# Side-chain replacements in a minibinder against an ABM domain protein

The target was an ABM domain-containing protein from Simonsiella muelleri.

Target sequence: MIGAVSDCSVPLENQAEFEKLMSDFIRYTRRQPGCIYYDFGRVAGNSTQYIVVQKWATEADLENYLADPEFRLKVMKIIKLAKDLLAVETFNLLI

Starting minibinder: SSIVEEAVDKAEKLLREYPTIRDPRFKKYFLDLARDFLDEVRANPKELIDPELIKQFNELERVYREFDREQQ

Folding the sequences together gives this model.
Amino acid sequence: MIGAVSDCSVPLENQAEFEKLMSDFIRYTRRQPGCIYYDFGRVAGNSTQYIVVQKWATEADLENYLADPEFRLKVMKIIKLAKDLLAVETFNLLI
Amino acid sequence: SSIVEEAVDKAEKLLREYPTIRDPRFKKYFLDLARDFLDEVRANPKELIDPELIKQFNELERVYREFDREQQ
């Protein structure tokens, strides 16, 4: 089982549209093979920063998801609303 | 800003982050996504008029190809 955490900053004026597009994106993502968890939230104490948390059953499931062109088309629309993109970290779930 | 200006900006940010990513799957994902934005610029050649934007785009194309060779 592999987890990933990433974050981005979204200007206040774009947040309503960002959250709407993320909701649709999450519904799509949760249907993908091996997706155990996918959600996002606004960082407490930071009005423009969001964190995305995901869990995948296998590394191959994550790899197949990231290679999907439909995934990238959806992400392109979402990223256009963001100001900055931040590094992603992955981790193996130990328990 | 124009479609081309925004696509250049996003490609630049993705390529700037690429060397900081440790996971090879997310490295490839960032590279593929940067390519998608660069493809969007190429699909709109009539909007790529500003000489400074053209310089930036050409530099990002060079950087992308360098990173793409690393993934091969």

Nothing here was measured: the structures were predicted, and every statement about binding was inferred from them.

Variant 1. The replacements p.Asp23Glu and p.Leu33Phe were made together. Asp23, in the binder's loop after helix 1, hydrogen-bonded to target Thr90, while Leu33 on helix 2 rested against target Arg72 and Val75. The variant scored far below the starting design, and no reliable bound arrangement emerged. Either larger side chain may have disturbed a close fit, but their effects could not be separated.

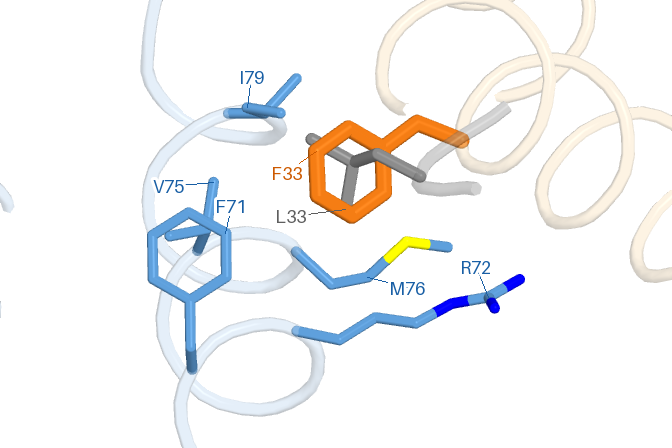
The p.Leu33Phe replacement near target Arg72, Val75 and Met76, with the old side chain in gray, the new one in orange and target residues in blue. In every panel, a dashed line is a polar contact in that particular model; a bond that most other predictions lack is treated as absent in the text.

Variant 2. In the starting design, p.Glu17Leu replaced a helix 1 glutamate that only grazed target Leu85, Leu86 and Ala87. The calculation strongly disfavored this variant. The binder could not be placed on the target with confidence, leaving no contacts to explain why a leucine fared poorly beside these nonpolar residues.

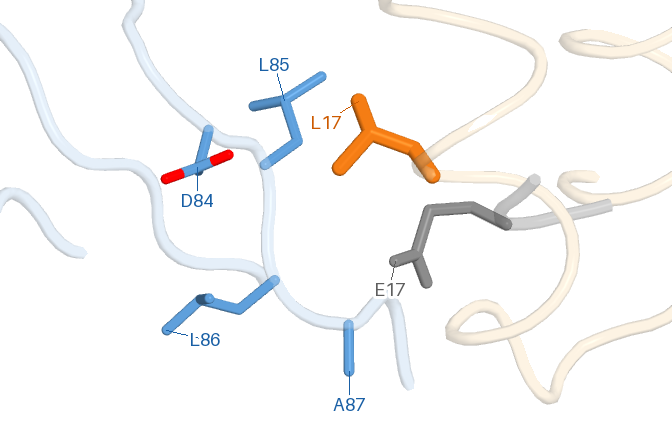
The p.Glu17Leu replacement beside target Asp84, Leu85, Leu86 and Ala87.

Variant 3. Next, p.Lys13Gln was paired with p.Phe30Tyr. Lys13 on helix 1 hydrogen-bonded to the backbone of target Lys83, and Phe30 on helix 2 brushed target Val88. The variant came out ahead in the prediction and became the running best, so both replacements were carried forward. Gln13 bonded to the backbone of both Lys83 and Leu85, while Tyr30 lightly touched Leu86 and Val88. An amide can both donate and accept hydrogen bonds, which may suit this target strand, although neither replacement could be credited alone.

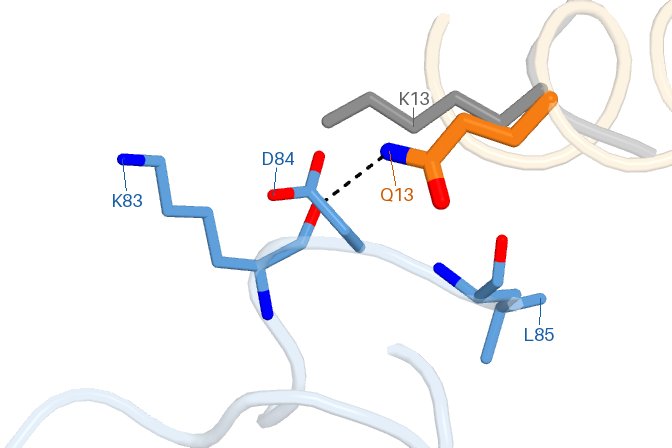
The p.Lys13Gln replacement alongside target Lys83, Asp84 and Leu85.

Variant 4. This variant combined p.Glu17Phe with p.Asp36Glu. Glu17 still made only glancing contact with target Leu85, Leu86 and Ala87, whereas Asp36 on helix 2 formed a salt bridge with target Arg72 and lay against Met76. The result was expected to be a much weaker binder than the running best. Yet Phe17 packed against all three of its neighbors, and Glu36 kept both the salt bridge and the Met76 contact. The contacts did not explain the decline, which could have come from either replacement.

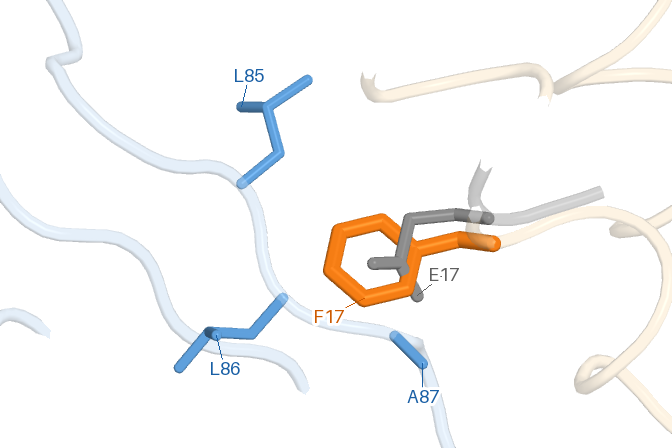
The p.Glu17Phe replacement next to target Leu85, Leu86 and Ala87.

Variant 5. Here p.Glu17Leu was applied to the running best, which carried Gln13 and Tyr30 and whose Glu17 skimmed target Leu85, Leu86 and Ala87. The variant was more likely to bind, by the model, and became the new running best. Leu17 settled against all three residues. Binder Gln13 now also packed against Leu85, and Tyr30 against Val88, to whose backbone it gained a hydrogen bond, though Lys10 lost one to the backbone of target Ile79. Leucine plausibly suited this nonpolar patch better than a carboxylate did. Since the same replacement had fared badly in variant 2, its benefit apparently depended on Gln13, Tyr30 or both.

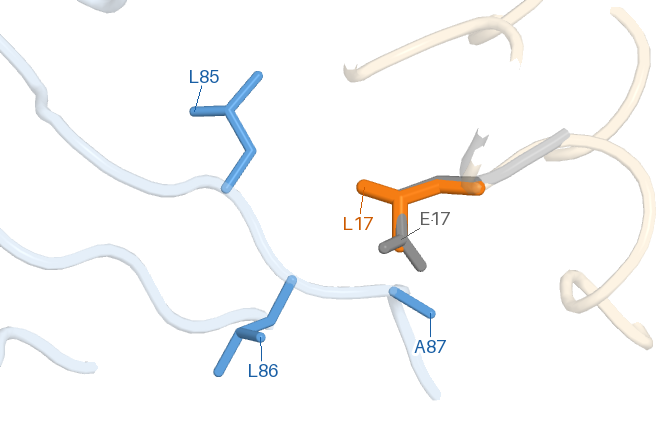
The p.Glu17Leu replacement facing target Leu85, Leu86 and Ala87.

Variant 6. The replacement p.Ile21Ser put a small polar residue in the binder's loop, where isoleucine had packed against target Ala87 and Val88. It fell far behind the running best in the prediction. Ser21 made no lasting contact. Although binder Tyr29 gained a contact with target Phe71, Gln13 and Leu17 lost their packing against Leu85, and Phe26 lost target Ala4. The isoleucine probably both covered the target's loop and helped seat the surrounding interface.

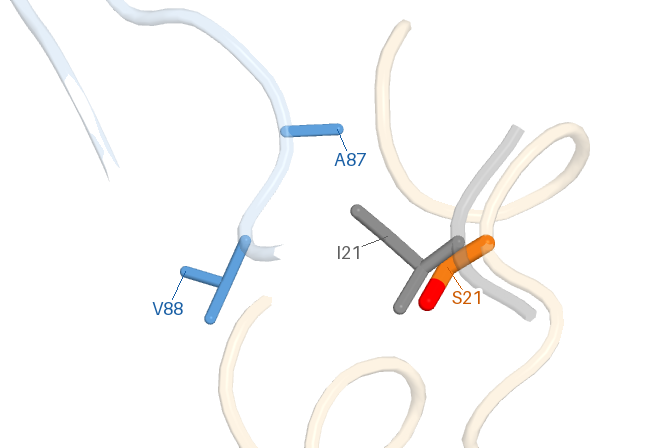
The p.Ile21Ser replacement opposite target Ala87 and Val88.

Variant 7. Two replacements, p.Ile21Leu and p.Asp32Trp, entered together. Ile21 lay against target Ala87 and Val88, and Asp32 on helix 2 against target Arg72. This variant scored below the running best. Leu21 reached only Ala87, Trp32 touched Ala67 as well as Arg72, and binder Arg25 lost target Leu62. Leucine's different branching may have fitted the loop less well, but the tryptophan could also have been responsible.

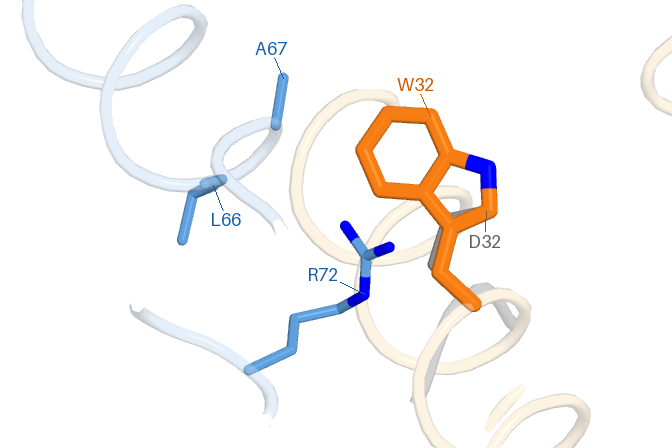
The p.Asp32Trp replacement near target Leu66, Ala67 and Arg72.

Variant 8. With p.Tyr30Leu, the binder exchanged a tyrosine that hydrogen-bonded to the backbone of target Leu86 and Val88 and packed against Val88. The variant was disfavored by the calculation. Leu30 had no persistent partner on the target, and binder Leu17, Arg25 and Leu33 lost contact with Ala87, Leu62 and Val75, respectively. Leucine is shorter and has no hydroxyl, so it presumably could not bridge the gap to the target's backbone.

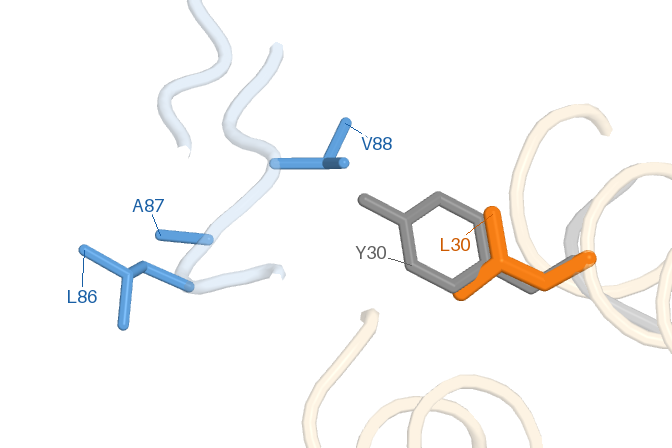
The p.Tyr30Leu replacement across from target Leu86, Ala87 and Val88.

Variant 9. The pair p.Lys10Arg and p.Arg25Ile changed both interface helices. Lys10 lay along target Ile79 and Lys80 and hydrogen-bonded to the backbone of Ala82 and Lys83. Arg25 formed a salt bridge with target Glu59 and touched Leu62 and Glu63. The model judged the variant less likely to bind than the running best. Arg10 kept the packing but bonded to the backbone of Ile79, Lys80 and Ala82. Ile25 touched the same residues as the arginine had, without the salt bridge, while binder Asp23 lost its bond to Thr90 and sat near the like charge of Glu59. Removing a positive charge from this acidic patch was a plausible cost, though it was not tested alone.

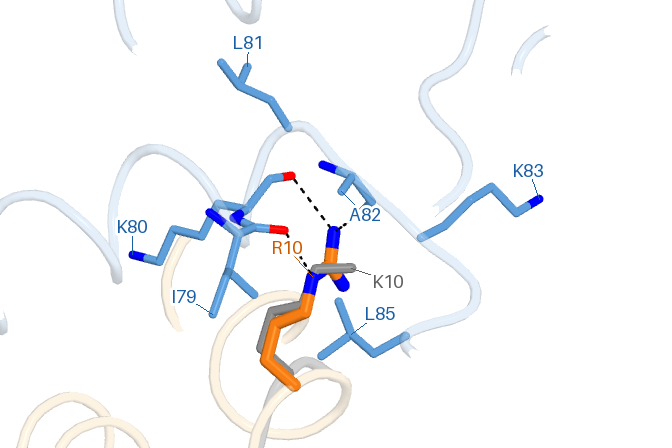
The p.Lys10Arg replacement near target Ile79, Lys80, Ala82 and Lys83.

Variant 10. On the binder's helix 3, p.Lys55Arg replaced a lysine with no regular target contact. The variant scored about level with the running best and was not kept. Arg55 also stayed clear of the target, so this exchange of positive side chains probably had little to act on.

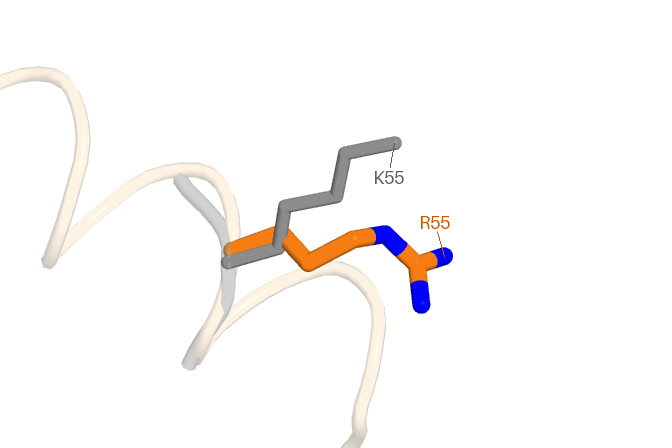
The p.Lys55Arg replacement, with no target residue close enough to be drawn.

Variant 11. This variant carried p.Glu6His and p.Ile21Ala. Glu6 on helix 1 just reached target Lys80, and Ile21 covered target Ala87 and Val88. A much weaker binder than the running best was predicted. Neither new residue held a contact, and binder Lys10, Gln13 and Phe26 lost their packing against Lys80, Leu85 and Ala4, respectively. The resemblance to variant 6 suggested that position 21 needed bulk, although His6 may have contributed.

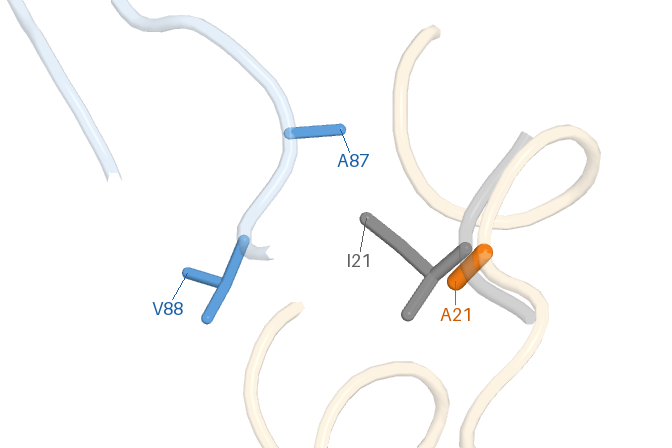
The p.Ile21Ala replacement beside target Ala87 and Val88.

Variant 12. The replacement p.Asp36Arg reversed the charge of the binder residue that paired with target Arg72 and rested on Met76. The calculation placed it far below the running best. Arg36 still touched Met76 but brought its positive charge close to Arg72. Binder Asp32 took up a salt bridge with Arg72, while Leu33 lost target Val75. Repulsion and the loss of the original ion pair likely outweighed the substitute bridge.

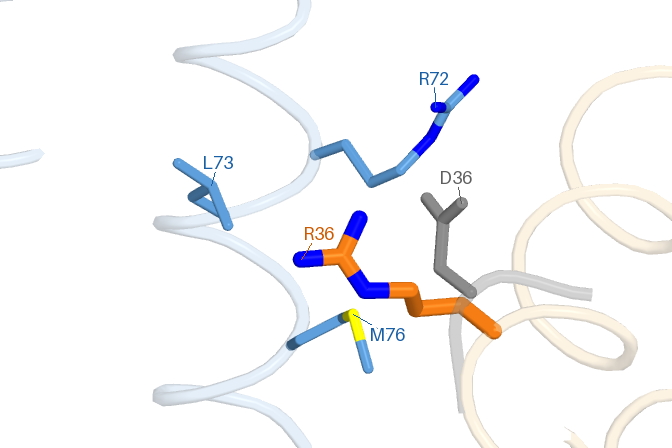
The p.Asp36Arg replacement near target Arg72, Leu73 and Met76.

Variant 13. At the same position, p.Asp36Trp put a large neutral ring in place of the aspartate that contacted target Arg72 and Met76. This variant came out far behind in the prediction. Trp36 spread over target Pro69, Arg72, Leu73 and Met76, and binder Asp32 again paired with Arg72. Broader packing apparently could not stand in for a short acidic side chain. Glutamate had also been part of a disfavored design in variant 4, so size may have mattered along with charge.

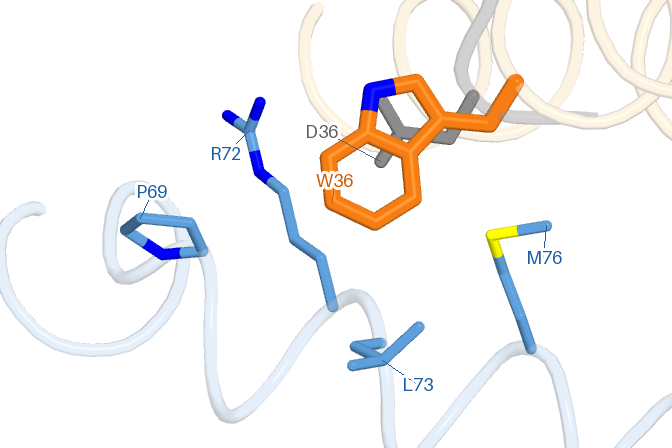
The p.Asp36Trp replacement against target Pro69, Arg72, Leu73 and Met76.

Variant 14. On helix 2, p.Phe26Tyr added a hydroxyl to a ring nestled among target Ala4, Leu62, Leu66, Val88 and Thr90. The calculation showed no clear preference, and the running best stayed unchanged. Tyr26 preserved the packing and added a hydrogen bond to target Gln54. That bond may only have repaid the cost of taking a hydroxyl out of water.

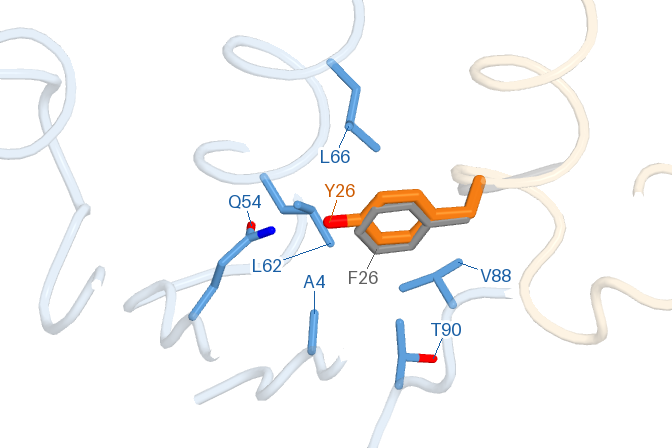
The p.Phe26Tyr replacement among target Ala4, Gln54, Leu62, Leu66, Val88 and Thr90.

Variant 15. The replacement p.Asp23Ser shortened the binder's loop residue that touched and hydrogen-bonded to target Thr90. The variant was expected to bind more weakly than the running best. Ser23 kept the contact without the bond, while binder Arg25 gained a salt bridge with target Glu63 and lost Leu62. Together with variant 1, where glutamate was one of two replacements, this suggested that aspartate's particular reach suited Thr90.

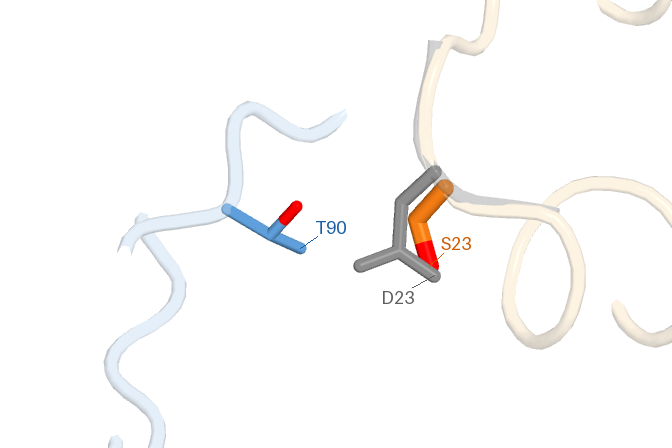
The p.Asp23Ser replacement next to target Thr90.

Variant 16. With p.Lys10Val, a short branched residue replaced the lysine that packed against target Ile79 and Lys80 and bonded to the backbone of Ala82 and Lys83. By the model, this variant was far less likely to bind. Val10 retained the packing but had no side-chain donor. Binder Gln13 shifted a backbone bond from Lys83 to Asp84, Tyr30 lost its bond to Val88, and Leu33 lost Val75. The lysine's amino group probably anchored helix 1 where the target's helix ended, and valine's poor helix propensity may have added to the cost.

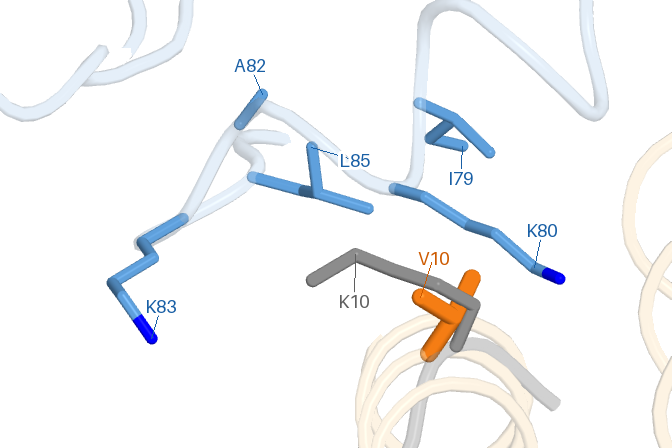
The p.Lys10Val replacement near target Ile79, Lys80, Ala82 and Lys83.

Variant 17. Adjacent helix 2 residues were changed by p.Tyr29His and p.Tyr30His. Tyr29 leaned on target Leu66 and Arg72, while Tyr30 packed against target Val88 and bonded to the backbone of Leu86 and Val88. The pair was heavily disfavored relative to the running best. His29 touched Leu66 and Phe71, His30 only grazed Val88, and binder Leu33 lost Val75. As with leucine in variant 8, a shorter residue at position 30 seemed unable to reach the backbone, though His29 could have shared the blame.

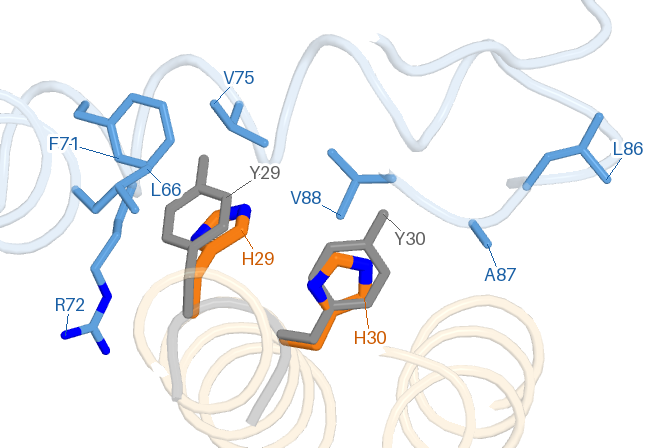
The p.Tyr29His and p.Tyr30His replacements near target Leu66, Phe71, Arg72, Leu86 and Val88.

The best design overall was variant 5, carrying p.Lys13Gln, p.Glu17Leu and p.Phe30Tyr. It scored far above the starting design, and its interface was predicted with confidence.

Final minibinder: SSIVEEAVDKAEQLLRLYPTIRDPRFKKYYLDLARDFLDEVRANPKELIDPELIKQFNELERVYREFDREQQ

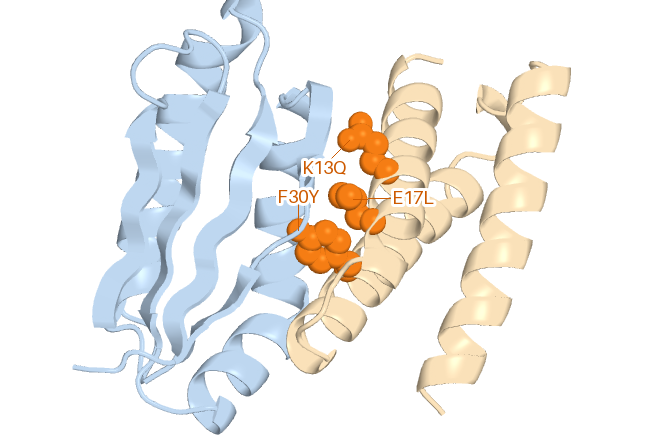
The final complex, with the target in pale blue, the binder in pale orange and the side chains that differ from the start as orange spheres.

Against this target, the predictions favored a binder that combined backbone hydrogen bonds with nonpolar cover along target Ala82 to Val88. Binder Lys10, Gln13 and Tyr30 supplied the bonds, and Leu14, Leu17 and Ile21 supplied the cover. Leu17 was favored only in the design that already held Gln13 and Tyr30. Position 26 accepted either phenylalanine or tyrosine in the hollow by target Leu62, Leu66 and Val88, and Asp23 was preferred beside Thr90.

Along the target's helices, the favored design matched opposite charges: binder Asp36 with Arg72, Arg25 with Glu59, and Glu40 with Lys80. Binder Tyr29, Leu33 and Phe37 provided the packing there, although of these helix-facing residues only Asp36 was varied alone.

The calculations argued against small residues at binder position 21, shorter side chains at 10, 23 and 30, and positive or bulky ones at 36. Extra contacts did not by themselves improve a prediction, and the design that fared best added packing while keeping its key polar partners in place.